User: What is the starting design, and how does it sit on its target?

Model: The target is the B30.2/SPRY domain of the rat E3 ubiquitin-protein ligase TRIM35: LESLQYRVWKKMLGSVESVPFSLDPNTAAGWLKVADDLTSVINHGYRVQVENPERFSSAPCLLGSQVFSKGSHSWEVDVGGLPSWRVGVVRVQAHAQAQAQADVGGEGHSHSCYHDTRSGFWYLCRTQGVDGDHCMTSDTATAPLVQAMPRRLRVELECEEGELSFYDSERHCHLYTFHAHFGEVRPYFYLGASRGDGPPEPLRICHLRVSI

The starting design is a 64-residue minibinder: GVTKEEMREVLREIREVAKGLDPEFPEENRDQFERAIEKGAPGQSPEELYAALKQYLRTLKRMQ

All structures and outcomes here are computed by a structure prediction model, and none is confirmed by experiment.

The binder rests mostly against target loops. Its loop residues Asp22, Pro23 and Glu24 meet target Cys113, Tyr114 and His115, with Glu24 also forming a salt bridge to target Arg86. From its second helix, Glu28 hydrogen-bonds to target Ser84 and Tyr190, and Gln32 to target Asn43. The following loop and third helix cover target Trp31, Tyr46 to Glu51, Ser57 and Ser58.

User: What does Asp22Ala do?

Model: Predicted binding is much weaker. Binder Asp22 lies against target Cys113 and Tyr114, and with alanine there is no reliable placement of the binder. The aspartate may support that contact or the shape of its own loop. The starting design stays.

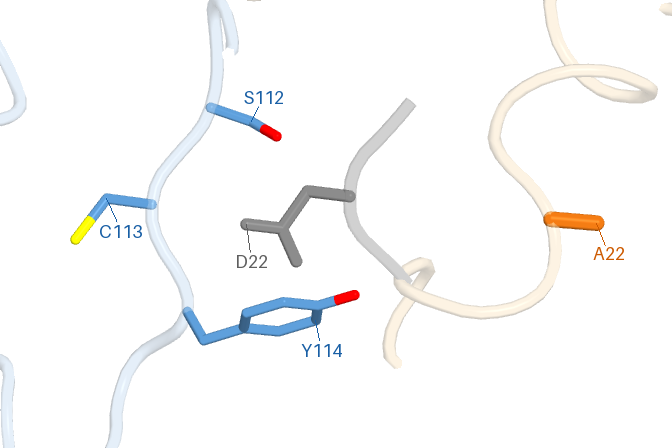
Asp22Ala overlaid on the earlier pose near target Cys113 and Tyr114, with the old side chain gray, the new one orange and target residues blue. Only one of the repeated predictions is pictured each time, with dashes for its possible hydrogen bonds; the discussion ignores those that don't recur across predictions.

User: And Pro23Phe/Lys39Tyr?

Model: The modelled interface deteriorates sharply, so the pair is dropped. Binder Pro23 touches target Tyr114, and binder Lys39 pairs with target Asp197. The variant adopts a different pose, where Phe23 has no consistent partner and Tyr39 meets target Thr127, His134, Met136 and Pro144. Either substitution could be responsible.

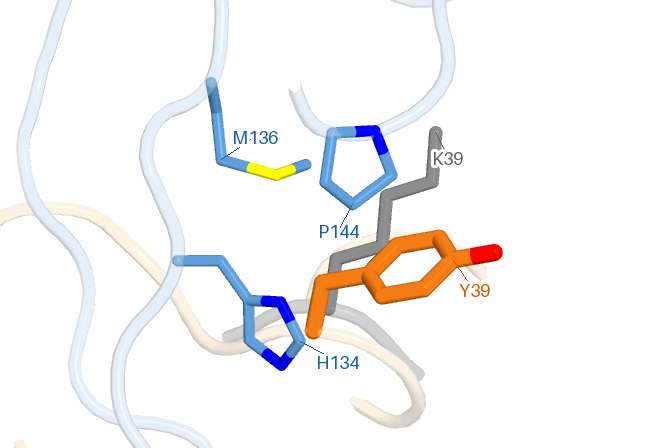
Lys39Tyr near target His134, Met136 and Pro144, with the old binder overlaid on the new pose.

User: What about Asp22Pro/Arg30Phe?

Model: Predicted binding is improved, and this becomes the best design so far. Binder Pro22 keeps the contact with target Tyr114 but not Cys113, and binder Asn29 leaves target Pro60. Position 30 has no steady target contact with either side chain. Proline may stiffen the loop usefully, but the contacts do not explain the gain, and neither substitution can take sole credit.

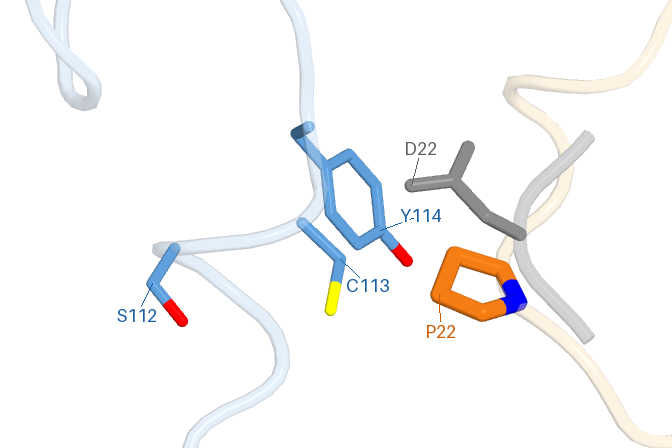
Asp22Pro beside target Ser112, Cys113 and Tyr114.

User: How does Pro26Leu fare on that design?

Model: Predicted binding is essentially unchanged, and the substitution is not kept. Binder Pro26 rests on target Tyr190. Leucine gives up that contact while neighboring Phe25 reaches target Ala59, which may compensate.

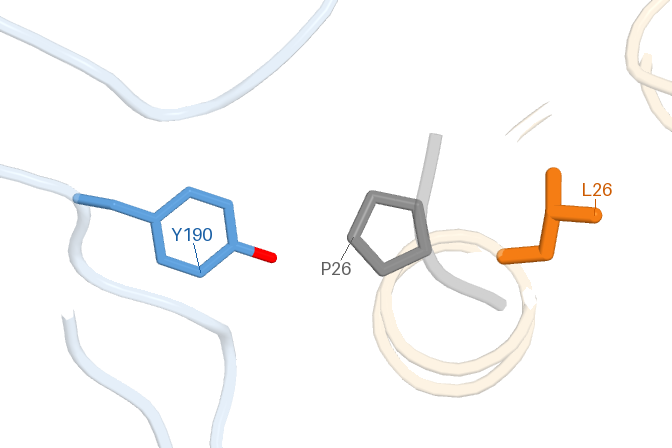
Pro26Leu beside target Tyr190.

User: What happens with Ala52Gly/Met63Gly?

Model: The pair is disfavored by the calculation and set aside. Binder Ala52 fits against target Tyr46 and Arg47, and Met63 against target Ser58. Gly52 only grazes target Tyr46 and Val48, and Gly63 just brushes target Ala102. Glycine removes packing surface and tends to loosen helices, either of which could matter.

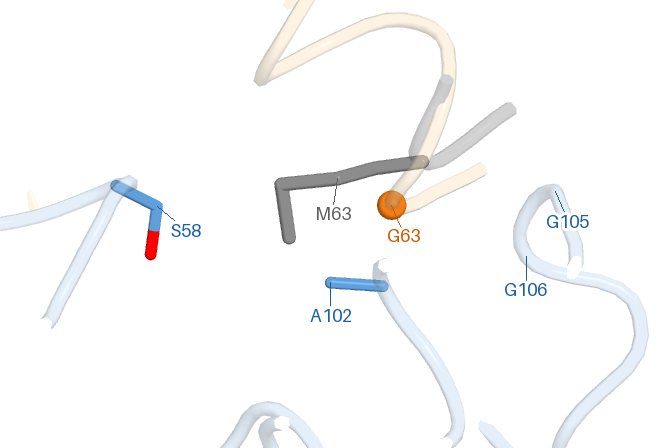
Met63Gly with target Ser58, Ala102, Gly105 and Gly106.

User: Does Gln44Glu make a difference?

Model: Yes, predicted binding is greatly reduced, so glutamine stays. Binder Gln44 hydrogen-bonds to the backbone of target Tyr46 and leans on target Arg47. Glutamate gains a salt bridge to Arg47, and binder Arg35 gains a bond to the backbone of target Arg195, but the Tyr46 bond disappears. Glutamine's amide can donate a hydrogen bond and a carboxylate cannot, which probably matters more here than the charge pair.

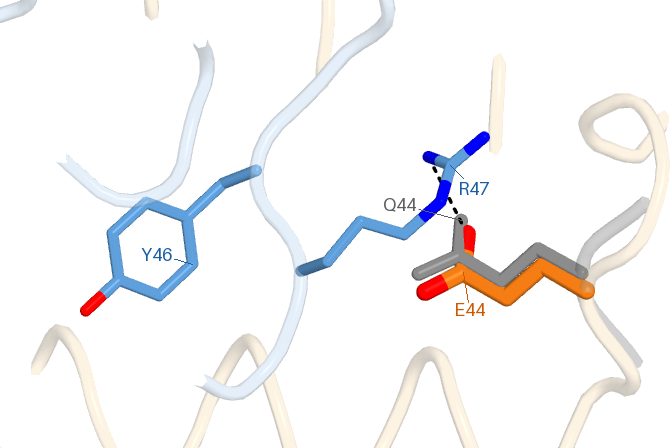
Gln44Glu beside target Tyr46 and Arg47.

User: And Pro22Met/Arg62Glu?

Model: This is expected to hurt badly and is not carried forward. Binder Pro22 contacts target Tyr114, and Arg62 forms a salt bridge with target Glu51, whereas the variant has no dependable pose. Glu62 would face a like charge and methionine would free the loop, but their effects cannot be separated.

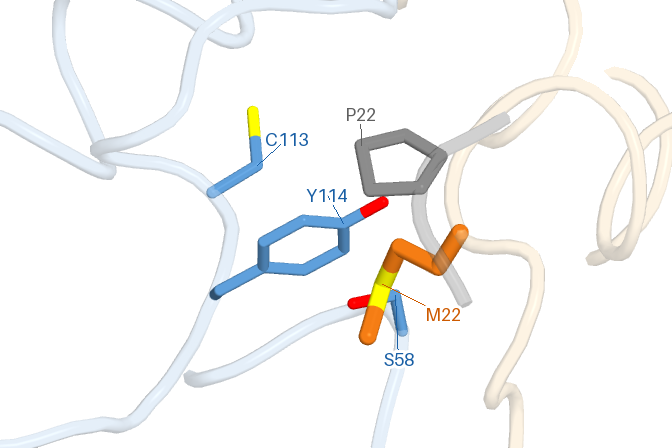
Pro22Met with target Ser58, Cys113 and Tyr114.

User: What comes of Gly43Asp/Gln44Ile?

Model: The calculation strongly disfavors it, leaving the best design so far in place. The pose shifts: binder Ile44 lies against target Val8 and Met12, in place of glutamine's contacts with Tyr46 and Arg47. Binder position 43, previously without a steady partner, skims target Lys11. Isoleucine also lacks a side-chain hydrogen-bond donor, though replacing the loop's glycine may contribute.

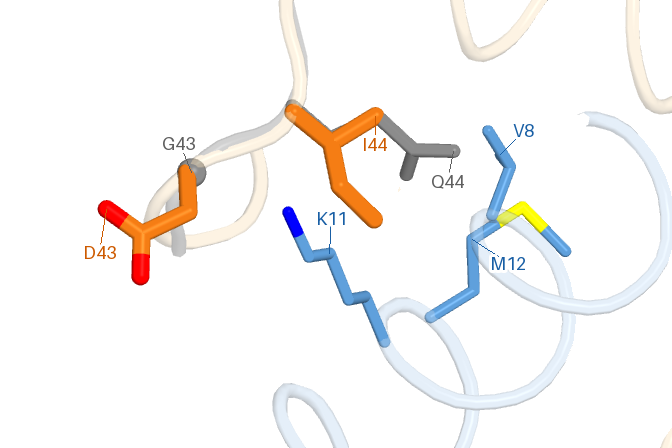
Gly43Asp/Gln44Ile near target Val8, Lys11 and Met12, with the old binder overlaid on the new pose.

User: How about Pro42Trp?

Model: Predicted binding is far weaker, and proline is retained. Either residue hydrogen-bonds to target Arg47 through the binder's backbone, so the contacts do not account for the loss. Proline may help hold this loop in shape.

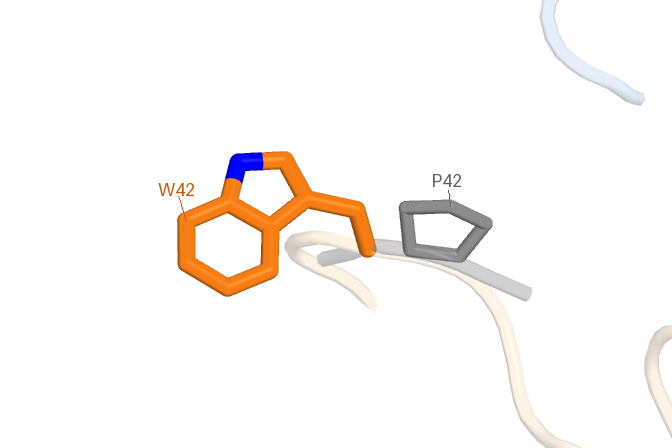
Pro42Trp, with no target residue close enough to be drawn.

User: What is the effect of Ala41Phe/Leu60Val?

Model: The modelled interface deteriorates markedly, and both are discarded. Binder Ala41 lightly touches target Arg47. Phe41 instead presses on target Gly45, and binder Pro42 loses its backbone bond to Arg47. The ring may displace the loop, although Val60, which like leucine has no steady target contact, could disturb the binder's fold.

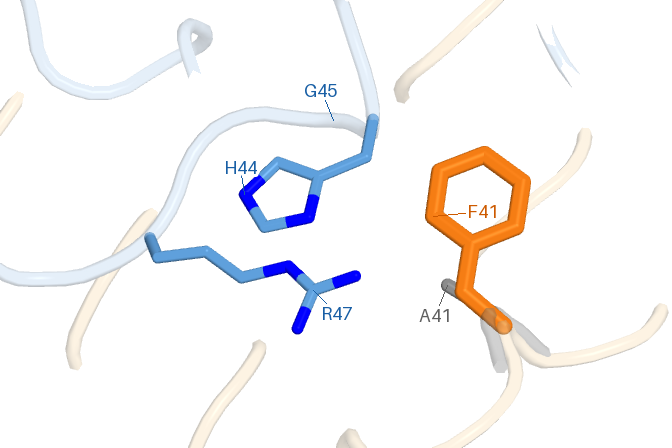
Ala41Phe with target His44, Gly45 and Arg47.

User: And Pro23Asp?

Model: Predicted binding is stronger, making this the best design so far. Binder position 23 moves from target Tyr114 to Cys113, and the backbone of binder Pro22 gains a hydrogen bond to Tyr114. Replacing the second of the adjacent prolines plausibly lets the loop settle better.

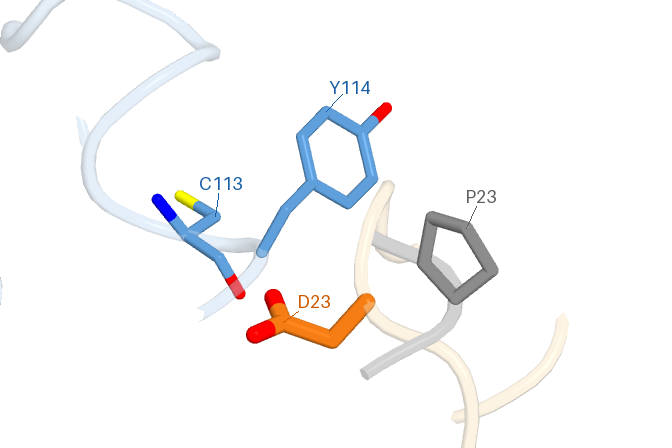
Pro23Asp beside target Cys113 and Tyr114.

User: What does Gln55Asp do from there?

Model: It is expected to hurt severely, so glutamine remains. In the best design so far, binder Gln55 lies against target Val48 and hydrogen-bonds to target Glu51. With aspartate, no convincing pose emerges. The shorter side chain probably loses that bond and brings a negative charge near Glu51.

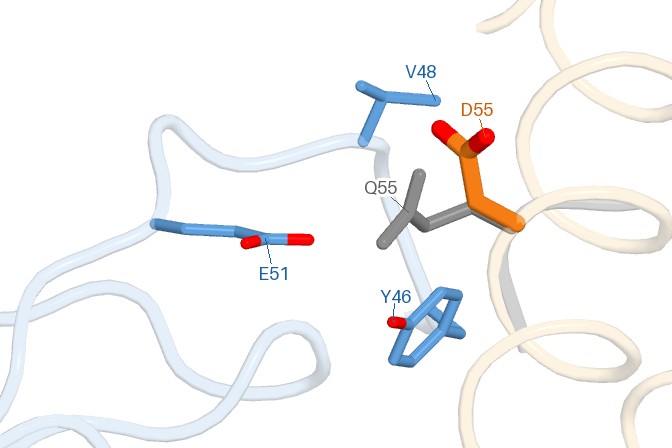
Gln55Asp overlaid on the earlier pose near target Tyr46, Val48 and Glu51.

User: What about Asp23Ser/Glu28Lys/Lys39Glu?

Model: Predicted binding is sharply reduced, and none is kept. Beforehand, binder Asp23 touches target Cys113, Glu28 hydrogen-bonds to target Ser84 and Gln128, and Lys39 pairs with target Asp197. Afterward the binder cannot be placed with confidence. Either charge reversal could break these polar contacts, but the step isolates no cause.

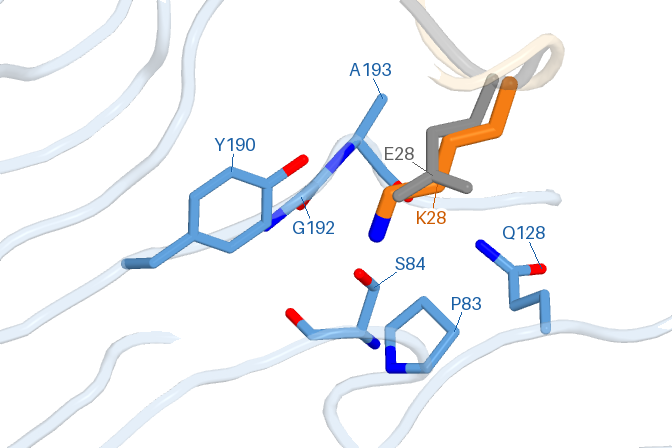
Glu28Lys overlaid on the earlier pose near target Ser84, Gln128, Tyr190 and Ala193.

User: How does Phe25Leu/Ala51Gly turn out?

Model: The modelled interface deteriorates, so the pair is left behind. Binder Leu25 sits more snugly against target Ser58 than phenylalanine does, while binder position 51 only brushes target Val48 either way. Binder Arg35 gains contact with target Arg195, and Gln32 loses target Gly45. These small shifts give no clear explanation, though glycine may weaken the third helix.

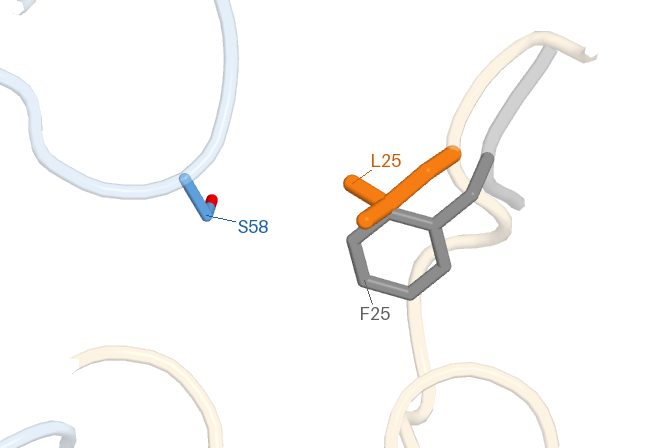
Phe25Leu beside target Ser58.

User: And Tyr56Thr?

Model: This is heavily disfavored by the calculation, and tyrosine stays. Binder Tyr56 nestles against target Trp31, Tyr46 and Ser58 and hydrogen-bonds to the Ser58 backbone. With threonine, the pose becomes uncertain. It keeps a hydroxyl but presumably lacks the reach and broad ring that this aromatic patch suits.

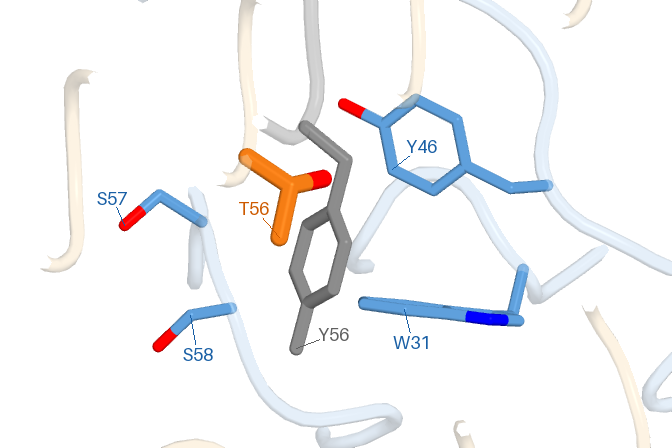
Tyr56Thr with target Trp31, Tyr46, Ser57 and Ser58.

User: What does Thr59Ile change?

Model: Predicted binding stays about level, so the best design so far stands. Binder Ile59 keeps threonine's contact with target Ser57 and adds Glu51, while binder Asp23 gains a hydrogen bond to target Ser58. However, binder Pro22 loses its bond to target Tyr114, Lys39 its salt bridge, and Tyr56 its packing against Ser58. Gains and losses appear to cancel.

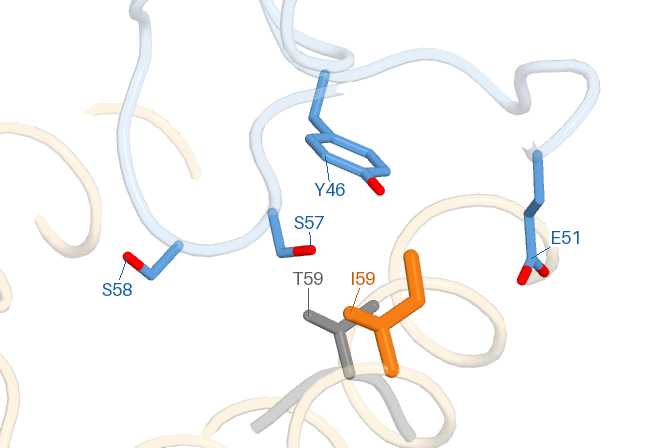
Thr59Ile with target Tyr46, Glu51, Ser57 and Ser58.

User: What happens with Arg35Met/Tyr56Gly?

Model: Predicted binding is much weaker, and the pair is dropped. Binder Arg35 hydrogen-bonds to the backbone of target Ser194, and Tyr56 covers target Trp31 and Tyr46. The variant has no reliable pose. Given Tyr56Thr, losing the ring is probably enough, so the cost of Arg35Met remains unknown.

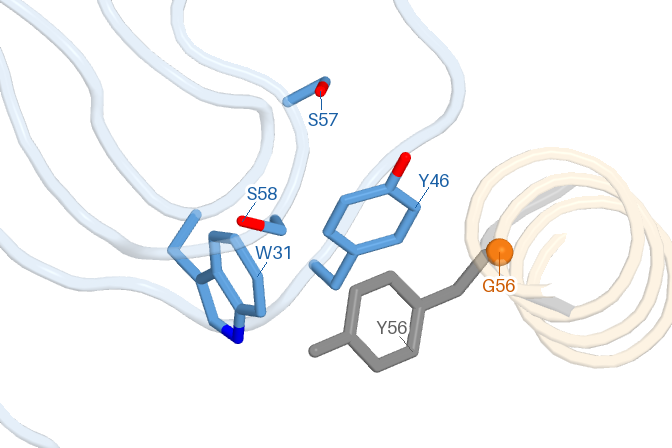
Tyr56Gly overlaid on the earlier pose near target Trp31, Tyr46, Ser57 and Ser58.

User: And Tyr50Phe/Thr59Ile/Met63Arg?

Model: The modelled interface improves, and all three are kept. Binder Arg63 trades methionine's contact with target Ser58 for a hydrogen bond to Ser57, Ile59 moves from target Ser57 to Glu51, and position 50 still has no steady target contact. Binder Asp23 and Glu24 now reach target Ser58, and Pro26 reaches target Ala59. Meanwhile binder Pro22 and Tyr56 lose their bonds to target Tyr114 and Ser58, and Gln32 leaves target Gly45. Since Thr59Ile alone is neutral, the gain probably involves another substitution or the combination.

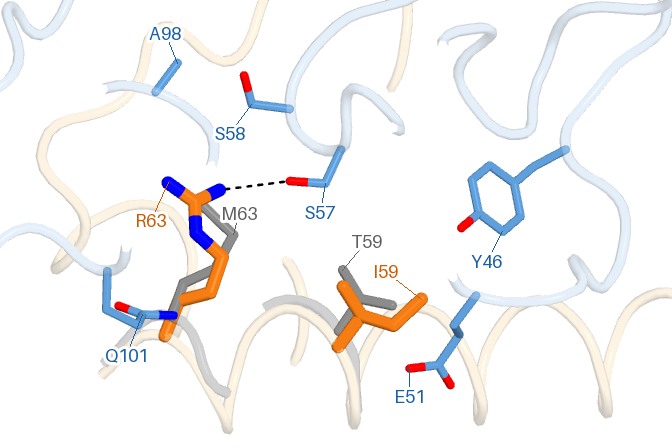
Thr59Ile/Met63Arg near target Glu51, Ser57 and Ser58, with the old binder overlaid on the new pose.

User: Which design is best overall?

Model: The one from that step, carrying Asp22Pro/Pro23Asp/Arg30Phe/Tyr50Phe/Thr59Ile/Met63Arg. Its interface is confidently modelled, and its predicted binding is much stronger than the starting design's.

Its sequence is: GVTKEEMREVLREIREVAKGLPDEFPEENFDQFERAIEKGAPGQSPEELFAALKQYLRILKRRQ

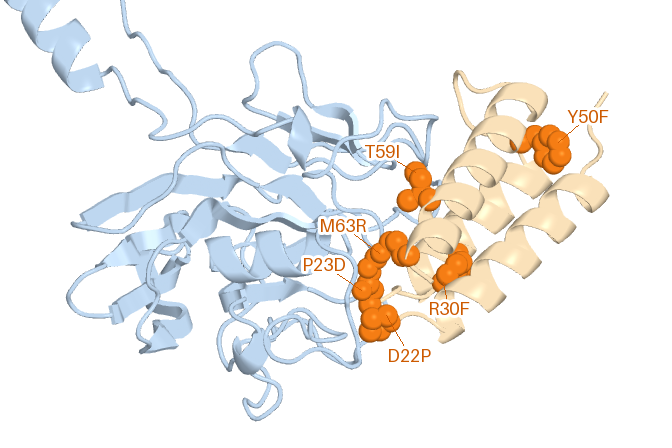
The final complex, with the target pale blue, the binder pale orange and side chains that differ from the start as orange spheres.

User: What does this target want from a binder?

Model: The predictions favor a large aromatic side chain at binder position 56, against target Trp31 and Tyr46. They favor glutamine at 44, bonding to the Tyr46 backbone, and at 55, beside target Val48. In the binder's loops, they favor proline at 42 and aspartate at 23 following proline at 22.

The best model also uses binder Glu24 against target Arg86, Glu28 against Ser84, Gln128 and Tyr190, Gln32 against Asn43, Arg35 against Ser194, Arg62 against Glu51 and Arg63 against Ser57. None of these binder positions is changed alone, so their individual importance is less certain. Positions 26 and 59 tolerate leucine and isoleucine, respectively.

The calculations argue against shrinking binder Tyr56, putting acids at 44 or 55, or placing tryptophan at 42. Combined substitutions also suggest avoiding bulk at 41, glycines in the third helix and charge reversals at the interface.